# Shaping an antibody interface against ribosomal protein bL17

The target is large ribosomal subunit protein bL17 from Borreliella burgdorferi: MKTKLGFNRLSRKSSHRRALLKNMVISFFKHEKISSTKTKLFEVKRFAERLITRAKVDTVHNRRELSKFIHDKHILNKLFTKISPVFRQRSGGYTRMIKLGKRYGDAAEMAILELVEKPLKVE

The starting binder is an antibody Fv: VH: QVQLVQSGAEVKKPGASVKVSCKAFGYTFTDHPMHWVRQAPGQGLEWVGWIKPDSGETNYAQKFQGRVTMTRDTSISTAYMELSRLRSDDTAVYYCARLHPADFDEDNEEYWGQGTMVTVSS VL: DIQMTQSPSSVSASVGDRVTIACRASQSIIGLLNWYQQRPGKAPQLLIYAATILDSGVPSRFSGSGSGTDFTLTINSLQPEDFATYYCQQISSGPFTFGGGTKLEIK

Here is the predicted structure of the unmutated complex.
């Protein structure tokens, strides 16, 4: 059960929750890690890994389909050209959770989600 | 947009009490704990405690237990910290703050009040 | 209470230098550590949370590392505006204790 100490309620309206998830995934791809509750990160992990798998094949169709979830054109391009290519030899397990412990106040389990491989660098 | 505005400086004698206010603007006051942190002149930061504005639940650092009371008025989005039996070593700037909970959200940004100088002198 | 020990208490460095500030917790906080910058006469500002995550708008020359009890704030290519006092803070256990601070002076 989530409490109100130091976080947004996940039980807010469905539209707010979906916007939060999309923003979390965009931030995750942008910064290559993100901190939150384990509950929220489990959702981010599932979604992000699905997007990484779909982005392994860079086509107009795939870019159009994924743009429905990633509205930021720069982050979408990073996913196709920098992130997914490092995972072509892997069939899953692109991310890992790093425990942060329980935060004081609500005892929420906190973690960092990160990519298991570093994205390609812009040269 | 988000702003925490504190009451003005106070000068008190030893043994007196002081009550500092902190009014929140630009966010839903009841969604975030309010923390109080003090800093004596030339010294480091010291956490005093927090209040959850929705429930009124409080937690105080052991050092202040029995001397500090934190309250709030949700109708005017204002938190209060009262410190009793003042001593000269209570002279400090007192901050209210909405601290970051280590949890990503656009709504979890950290904000501090401007500080309230409390001087305790005989 | 978890005690947070910072070292050094002060450091002098030149523009362009790399500066490292250490913070040690008296017991494991795993990764629930924040770093703050405080300029004279101003309220503290969050730099890093969860030991390694830069807050929004913080320059990339700042970085955090460590876990368990030993943590490090690093400033690469020091700039004149980095003159300030730096504090660590843990949020694993109440009270949310701060380190004693590290004053960074620019030569």
């Amino acid at each position: 059960m989530k409490t109100k100490l130091g976080f947004n309620r996940l039980s807010r309206k469905s539209s707010h929750r979906r916007a939060l998830l999309k923003n979390m995934v965009i931030s995750f791809f942008k910064h290559e890690k993100i901190s939150s509750t384990k509950t929220k990160l489990f959702e981010v992990k599932r979604f992000a890994e699905r997007l990484i798998t779909r982005a392994k094949v860079d086509t107009v169709h795939n870019r159009r389909e994924l743009s429905k979830f990633i509205h930021d054109k720069h982050i979408l391009n990073k996913l196709f050209t920098k992130i997914s290519p490092v995972f072509r030899q892997r069939s899953g397990g692109y991310t890992r959770m790093i425990k942060l412990g329980k935060r004081y106040g609500d005892a929420a389990e906190m973690a960092i989600l990160e990519l298991v491989e570093k994205p390609l660098k812009v040269e | 947009q988000v702003q925490l505005v504190q009451s003005g400086a106070e000068v008190k004698k030893p043994g007196a009490s002081v009550k500092v206010s902190c009014k929140a603007f630009g966010y839903t006051f009841t969604d975030h704990p309010m923390h109080w942190v003090r800093q004596a002149p030339g010294q480091g930061l010291e956490w005093v405690g927090w209040i959850k504005p929705d429930s009124g639940e409080t937690n105080y650092a052991q050092k202040f237990q029995g001397r500090v009371t934190m309250t709030r008025d949700t109708s005017i989005s204002t938190a209060y910290m009262e410190l009793s039996r003042l001593r000269s070593d209570d002279t400090a700037v007192y901050y209210c703050a909405r601290l970051h909970p280590a949890d990503f959200d656009e709504d979890n940004e950290e904000y501090w009040g401007q500080g309230t100088m409390v001087t305790v002198s005989s | 209470d978890i005690q947070m020990t910072q070292s050094p208490s002060s450091v002098s460095a030149s523009v362009g230098d790399r500066v490292t500030i250490a913070c040690r917790a008296s017991q494991s906080i795993i990764g629930l550590l924040n770093w703050y910058q405080q300029r004279p006469g101003k309220a503290p500002q969050l730099l890093i949370y969860a030991a390694t995550i830069l807050d929004s708008g913080v320059p990339s020359r700042f970085s955090g590392s460590g876990s368990g009890t030993d943590f490090t704030l690093t400033i690469n290519s020091l700039q004149p505006e980095d003159f300030a006092t730096y504090y660590c803070q843990q949020i694993s256990s109440g009270p949310f204790t701060f380190g004693g601070g590290t004053k960074l002076e620019i030569k």

Every structure and binding outcome here comes from computation, with no measurement behind it. Residues are numbered sequentially along each chain.

The target site combines strands (Lys33 to Thr37, Lys99 to Arg103, Met110 and Ile112), helical residues (Leu20, Asn23, Met24 and Lys40) and the loop residue Tyr104. The antibody's CDR-H3 lies along Ser35, CDR-L1 and CDR-L2 cover Leu100 and Ile112, and both chains meet Tyr104.

## 1. Heavy-chain A102G

Heavy-chain A102G is predicted to bind more weakly than the start. This CDR-H3 residue keeps its backbone hydrogen bond to target Ser35, but heavy-chain Trp50 and Asn59 stop packing against target Tyr104. Glycine's extra freedom may let this version of the loop settle less favorably.

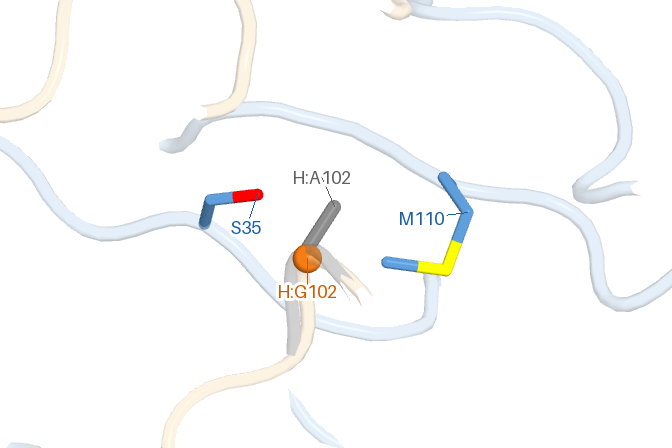
Heavy-chain A102G, with the old side chain gray, the new residue orange, and target Ser35 and Met110 blue. Throughout, dashed lines are the polar contacts of just the one model drawn; some don't hold up in repeat predictions, and the text doesn't count them.

## 2. Heavy-chain P101T and F104S

Together, heavy-chain P101T and F104S are predicted to diminish binding greatly. In the starting CDR-H3, Pro101 rests against target Arg103, while Phe104 lies across target Asn23, Met24, Ser27 and Ile34. The variant cannot be placed reliably, so its new contacts are unknown.

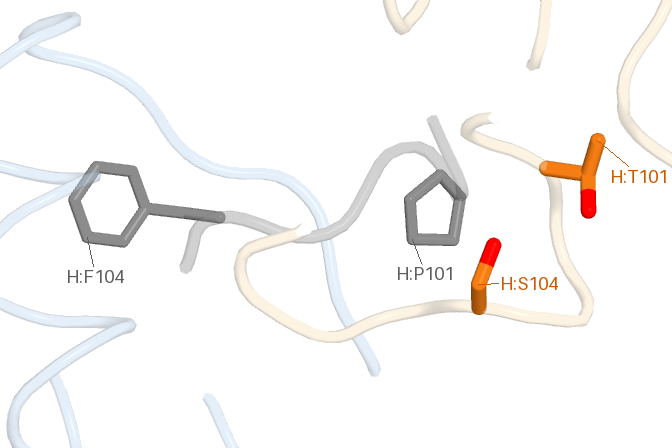
Heavy-chain P101T and F104S, with the old binder superimposed on the new pose.

## 3. Heavy-chain F104S

With heavy-chain F104S alone, the antibody is predicted to bind far more weakly, again without a dependable pose. This substitution is enough to reproduce the setback of design 2. In the starting loop, a small polar side chain apparently cannot replace the ring's broad packing.

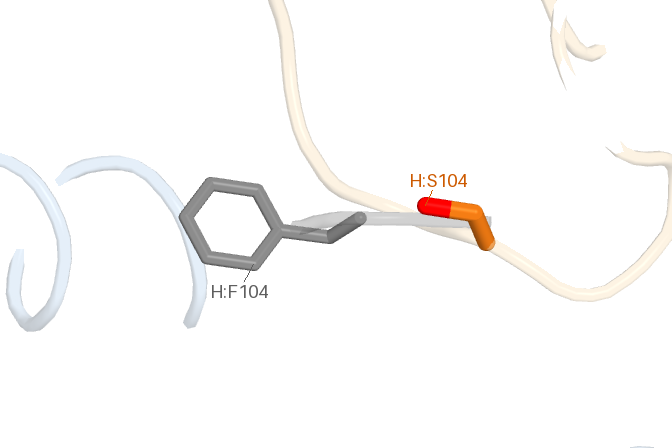
Heavy-chain F104S, with the old binder overlaid on the new pose.

## 4. Light-chain I30Y and L32Q

Light-chain I30Y and L32Q are predicted to diminish binding sharply. Both original CDR-L1 residues touch target Leu100, and Leu32 also reaches target Gly101, Arg103 and Met110. Added bulk or polarity may suit this largely nonpolar patch poorly, but the pose is too uncertain to tell.

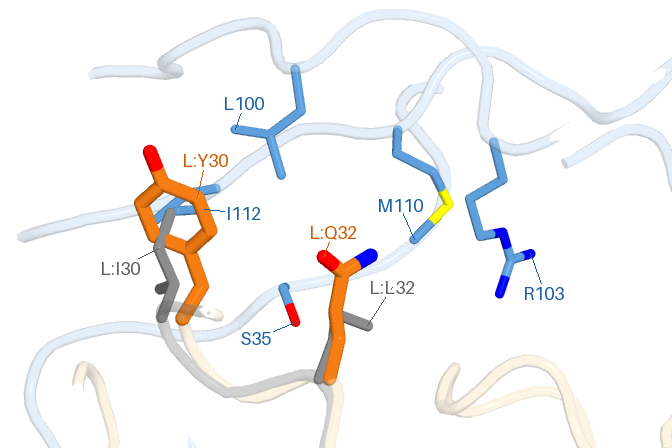
Light-chain I30Y and L32Q near target Leu100, Arg103 and Met110, with the old binder overlaid on the new pose.

## 5. Heavy-chain D103N and light-chain I30V

The design carrying heavy-chain D103N and light-chain I30V is predicted to bind more weakly. Asn103 keeps the hydrogen bond to target Ser36 and adds one to the target's Thr37 backbone, but forfeits aspartate's salt bridges to target Lys40 and Arg103. Since Val30 still contacts target Leu100, the lost charge is the likelier cause, though it is not tested alone.

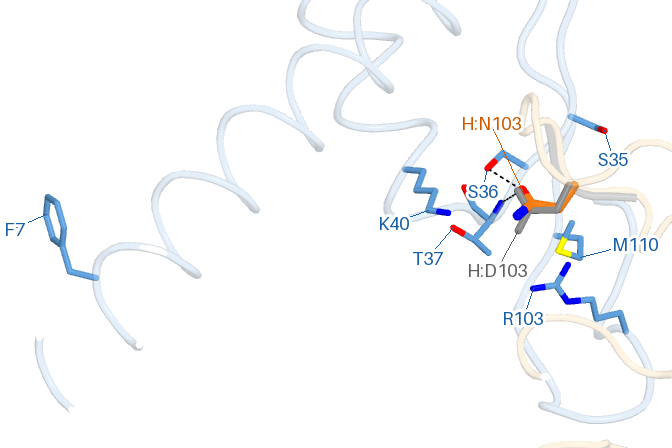
Heavy-chain D103N among target Ser36, Thr37, Lys40 and Arg103.

## 6. Heavy-chain F104T and light-chain G94L

Heavy-chain F104T with light-chain G94L leaves predicted binding about the same. Threonine gives up the ring's contacts with target Asn23, Met24 and Ser27, but stays against Ile34 and adds a hydrogen bond to the Ser35 backbone. In CDR-L3, leucine packs against target Tyr104, which glycine only grazed. Either gain might offset the missing ring.

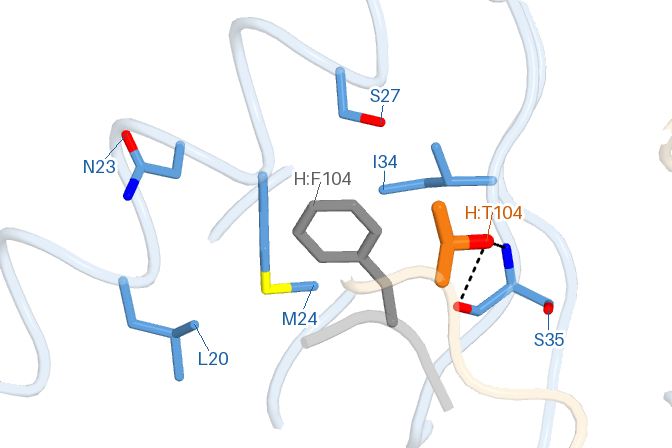
Heavy-chain F104T beside target Asn23, Met24, Ile34 and Ser35.

## 7. Heavy-chain P101T

Heavy-chain P101T alone makes little difference to predicted binding. Like proline, threonine lies against target Arg103, although the hydrogen bond now comes from its side chain instead of its backbone. The start remains the best design so far.

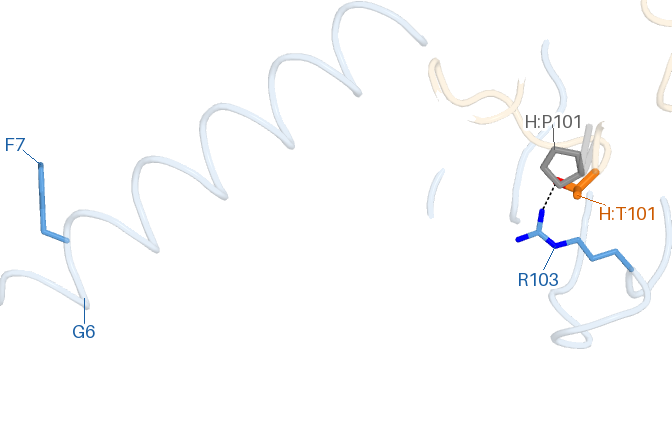
Heavy-chain P101T near target Gly6, Phe7 and Arg103.

## 8. Heavy-chain P101T and A102G

Combining heavy-chain P101T and A102G is predicted to boost binding, and both are carried forward. Thr101 now only brushes target Arg103, while Gly102 keeps the bond to target Ser35. Target Tyr104 exchanges heavy-chain Asn59 for heavy-chain Pro33 and His35 as partners.

Separately, these substitutions are neutral and unfavorable, so their effects do not simply add. Perhaps glycine's flexibility becomes useful only when the neighboring proline no longer restrains the loop.

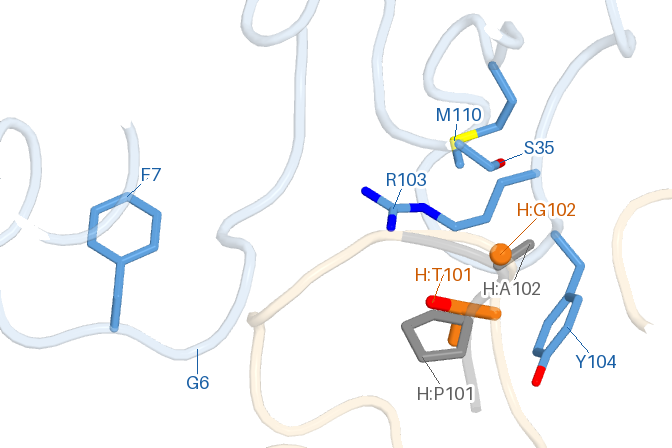
Heavy-chain P101T and A102G with target Ser35, Arg103, Tyr104 and Met110.

## 9. Heavy-chain G102L and D105V

With heavy-chain G102L and D105V, the antibody is predicted to bind much more weakly than design 8. Leu102 adds contacts with target Ser35 and Ser36, while Val105 nearly loses aspartate's contact with target Leu20. The whole pose shifts, suggesting that leucine is hard to accommodate, although removing the aspartate may matter too.

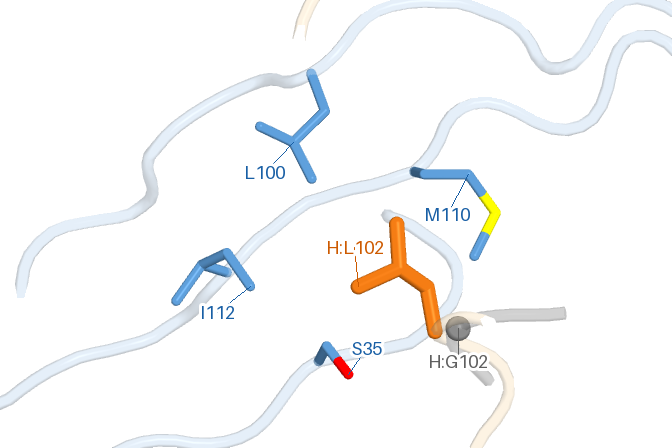
Heavy-chain G102L near target Ser35, Leu100, Met110 and Ile112.

## 10. Heavy-chain T101W and F104T

Heavy-chain T101W and F104T probably diminish predicted binding. Tryptophan spreads over target Arg103 to Asp106, while threonine trades the ring's helix contacts for a hydrogen bond to target Ser35. Heavy-chain Pro33 and His35 lose target Tyr104. A large side chain's new contacts need not mean a net gain.

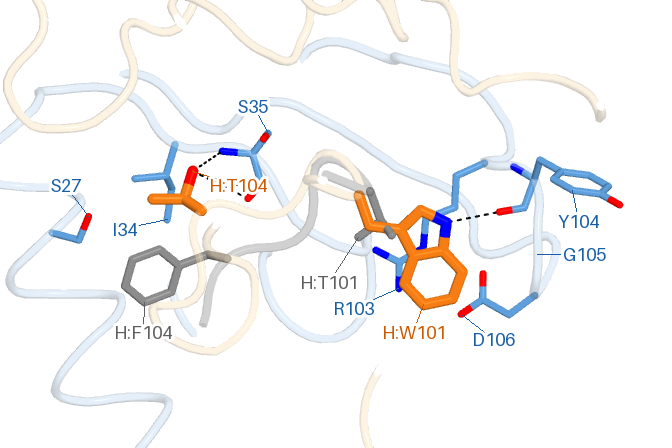
Heavy-chain T101W and F104T with target Ile34, Ser35 and Arg103 to Asp106.

## 11. Heavy-chain D31N and light-chain T52W

Heavy-chain D31N plus light-chain T52W is predicted to bind more weakly. Heavy-chain residue 31, in CDR-H1, has little contact either way. In CDR-L2, tryptophan replaces threonine's hydrogen bonds to target Lys33 with packing against target Ile98 and Ile112. That may be a poor exchange, though heavy-chain contacts with target Tyr104 are also lost.

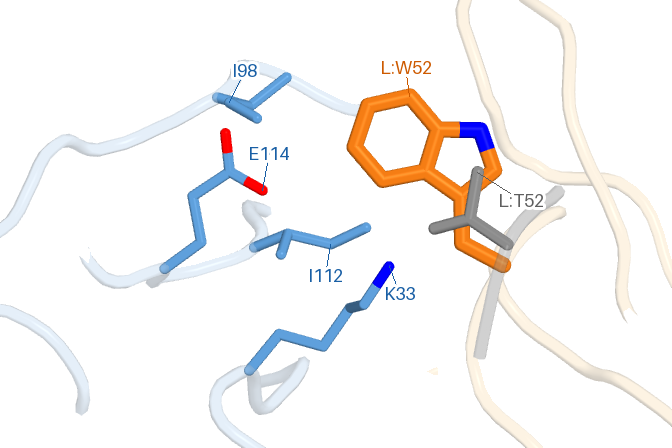
Light-chain T52W among target Lys33, Ile98, Ile112 and Glu114.

## 12. Light-chain F96L

Light-chain F96L is predicted to bind slightly more tightly than design 8 and becomes the best design so far. Both CDR-L3 side chains touch target Tyr104. The smaller leucine may let that tyrosine reseat, since it leaves heavy-chain Pro33 and His35 for heavy-chain Trp47 and Asn59. Heavy-chain Thr101 also gains a backbone hydrogen bond to target Arg103.

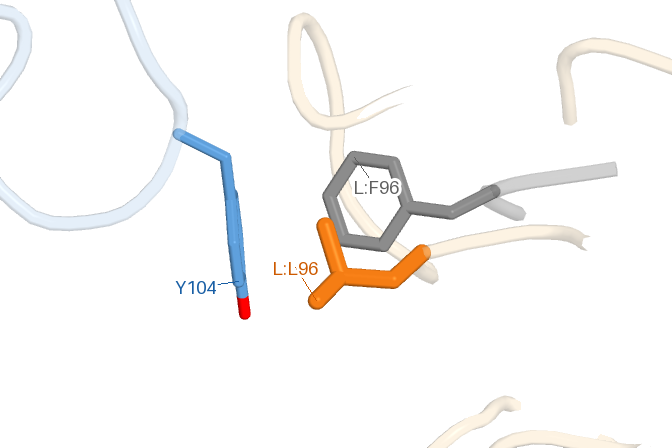
Light-chain F96L beside target Tyr104.

## 13. Light-chain G94S

Predicted binding is essentially unchanged by light-chain G94S, which is not kept. Serine, like glycine, only skims target Tyr104. The tyrosine switches back toward heavy-chain His35 with no clear cost, so its choice of partners alone does not explain the outcomes.

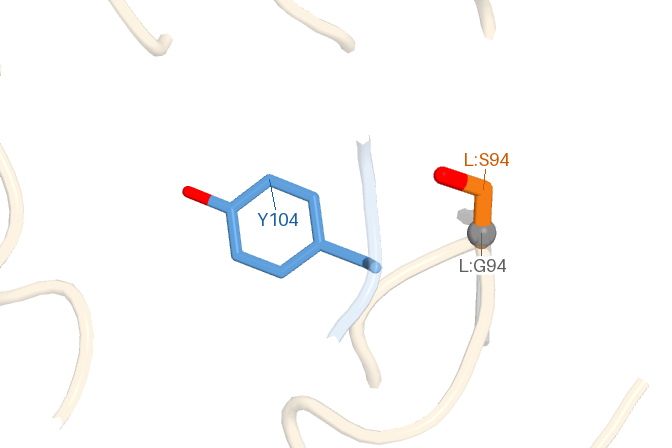
Light-chain G94S near target Tyr104.

## 14. Heavy-chain F104D and light-chain I30G

Heavy-chain F104D with light-chain I30G is predicted to bind about as tightly as design 12. Asp104 leaves the target helix but hydrogen-bonds to the target's Ser35 backbone, and Gly30 hardly reaches target Leu100. Two new interactions may compensate: a salt bridge from heavy-chain Asp105 to target Lys40, and a backbone bond from light-chain Ser92 to target Tyr104.

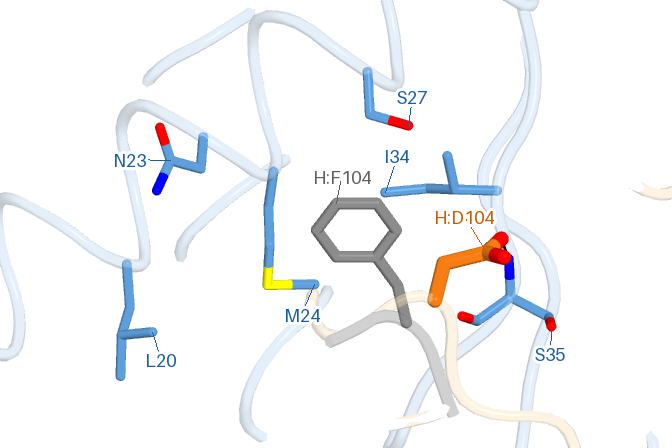
Heavy-chain F104D with target Asn23, Met24, Ile34 and Ser35.

## 15. Heavy-chain F104Y

Heavy-chain F104Y has no clear effect on predicted binding. Tyrosine preserves phenylalanine's packing and its backbone pairing with target Ser35, and also reaches target Leu20. The added hydroxyl appears to offer little, and design 12 remains the best design so far.

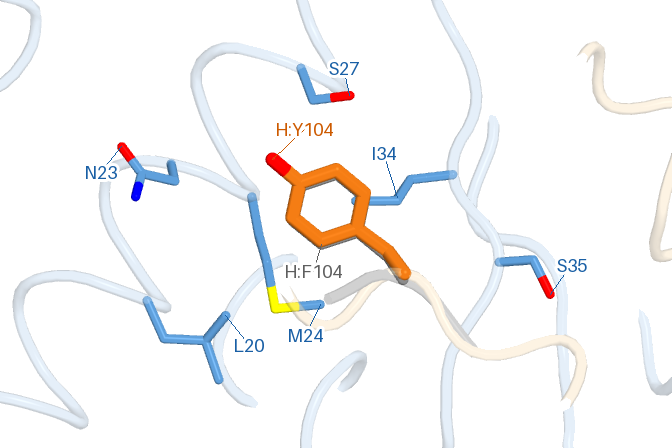
Heavy-chain F104Y beside target Leu20, Asn23, Met24 and Ile34.

## 16. Heavy-chain D105V and light-chain L32V

Heavy-chain D105V and light-chain L32V are predicted to diminish binding greatly. The shorter Val32 retains target Leu100 and Gly101 but no longer reaches Lys102, Arg103 or Met110. Val105 loses only a faint contact with target Leu20. The contacts point toward L32V, yet D105V also features in design 9, so neither can be singled out.

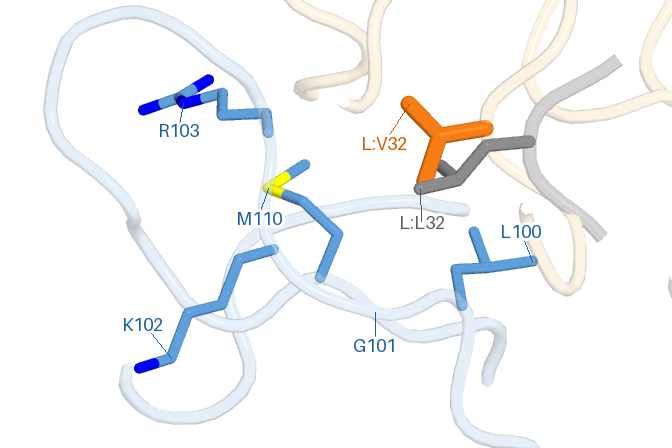
Light-chain L32V with target Leu100 to Arg103 and Met110.

## 17. Heavy-chain F104S and E106P

Heavy-chain F104S and E106P are predicted to boost binding over design 12, and both are kept. Serine gives up the ring's helix contacts, stays against target Ile34 and hydrogen-bonds to the target's Ser35 backbone. Proline meets target Asn23, whereas glutamate had no stable partner. The Asp105 and Ser92 interactions of design 14 reappear.

The contrast with design 3 shows how much context matters. Proline may brace CDR-H3 so that serine fits, but the earlier substitutions may also contribute, and E106P is not tested alone.

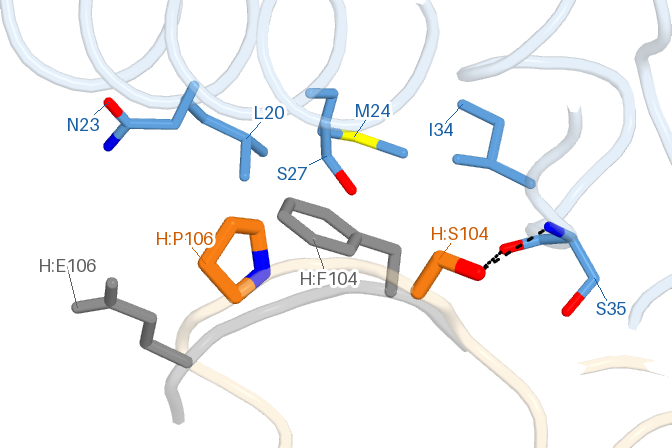
Heavy-chain F104S and E106P near target Leu20, Asn23, Ile34 and Ser35.

## 18. Heavy-chain G102A and light-chain G31K

Adding heavy-chain G102A and light-chain G31K to design 17 is predicted to diminish binding. Ala102 keeps the bond to target Ser35. Lys31 touches target Leu100 but loses glycine's backbone pairing with it, and neighboring light-chain Leu32 lets go of target Gly101, Lys102 and Arg103. This suggests a displaced CDR-L1, though either substitution could be responsible.

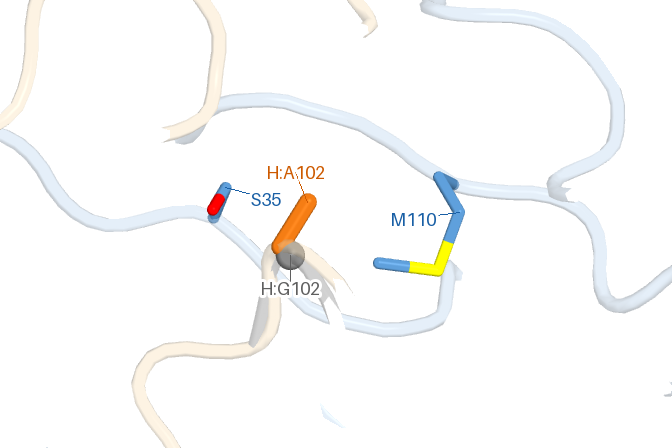
Heavy-chain G102A beside target Ser35 and Met110.

## The final design and what the target wants

Design 17 is the best overall and is predicted to bind far more tightly than the start. It carries heavy-chain P101T, A102G, F104S and E106P, with light-chain F96L.

Its sequence is: VH: QVQLVQSGAEVKKPGASVKVSCKAFGYTFTDHPMHWVRQAPGQGLEWVGWIKPDSGETNYAQKFQGRVTMTRDTSISTAYMELSRLRSDDTAVYYCARLHTGDSDPDNEEYWGQGTMVTVSS VL: DIQMTQSPSSVSASVGDRVTIACRASQSIIGLLNWYQQRPGKAPQLLIYAATILDSGVPSRFSGSGSGTDFTLTINSLQPEDFATYYCQQISSGPLTFGGGTKLEIK

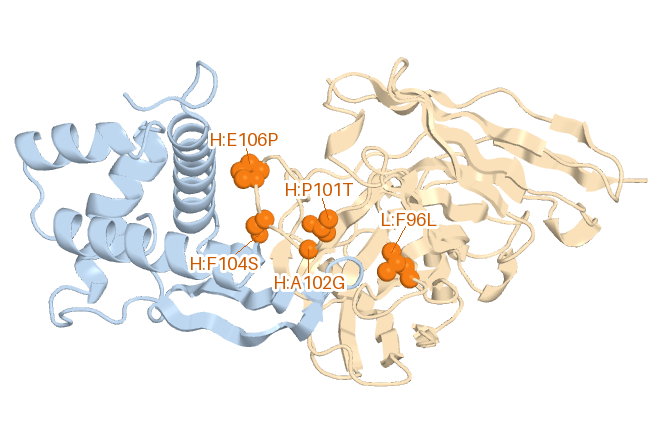
The final complex, with the target pale blue, the binder pale orange and side chains that differ from the start as orange spheres.

The predictions favor a CDR-H3 that pairs with target Ser35 and presents acidic side chains, heavy-chain Asp103 and Asp105, to target Lys40. Heavy-chain Thr101 and Gly102 are favored as a pair. Heavy-chain position 104 takes either an aromatic ring against the helix or, in a suitable background, a small polar group that bonds to the strand. Serine accompanied by Pro106 fares best.

On the light chain, the predictions favor Gly31 and a full-length aliphatic Leu32 over target Leu100, a hydrogen-bonding Thr52 at target Lys33, and nonpolar Ile53 against target Ile112. Target Tyr104 is held by heavy-chain Trp47 and Trp50, light-chain Leu96 and the CDR-L3 backbone.

The changes to avoid, judging from paired substitutions, are neutralizing heavy-chain Asp103 or Asp105, shortening light-chain Leu32 or making it polar, and adding bulk at heavy-chain 102 or light-chain 31 and 52. Heavy-chain A102G and F104S are each disfavored alone in the starting loop, so CDR-H3 residues are best chosen together with their neighbors.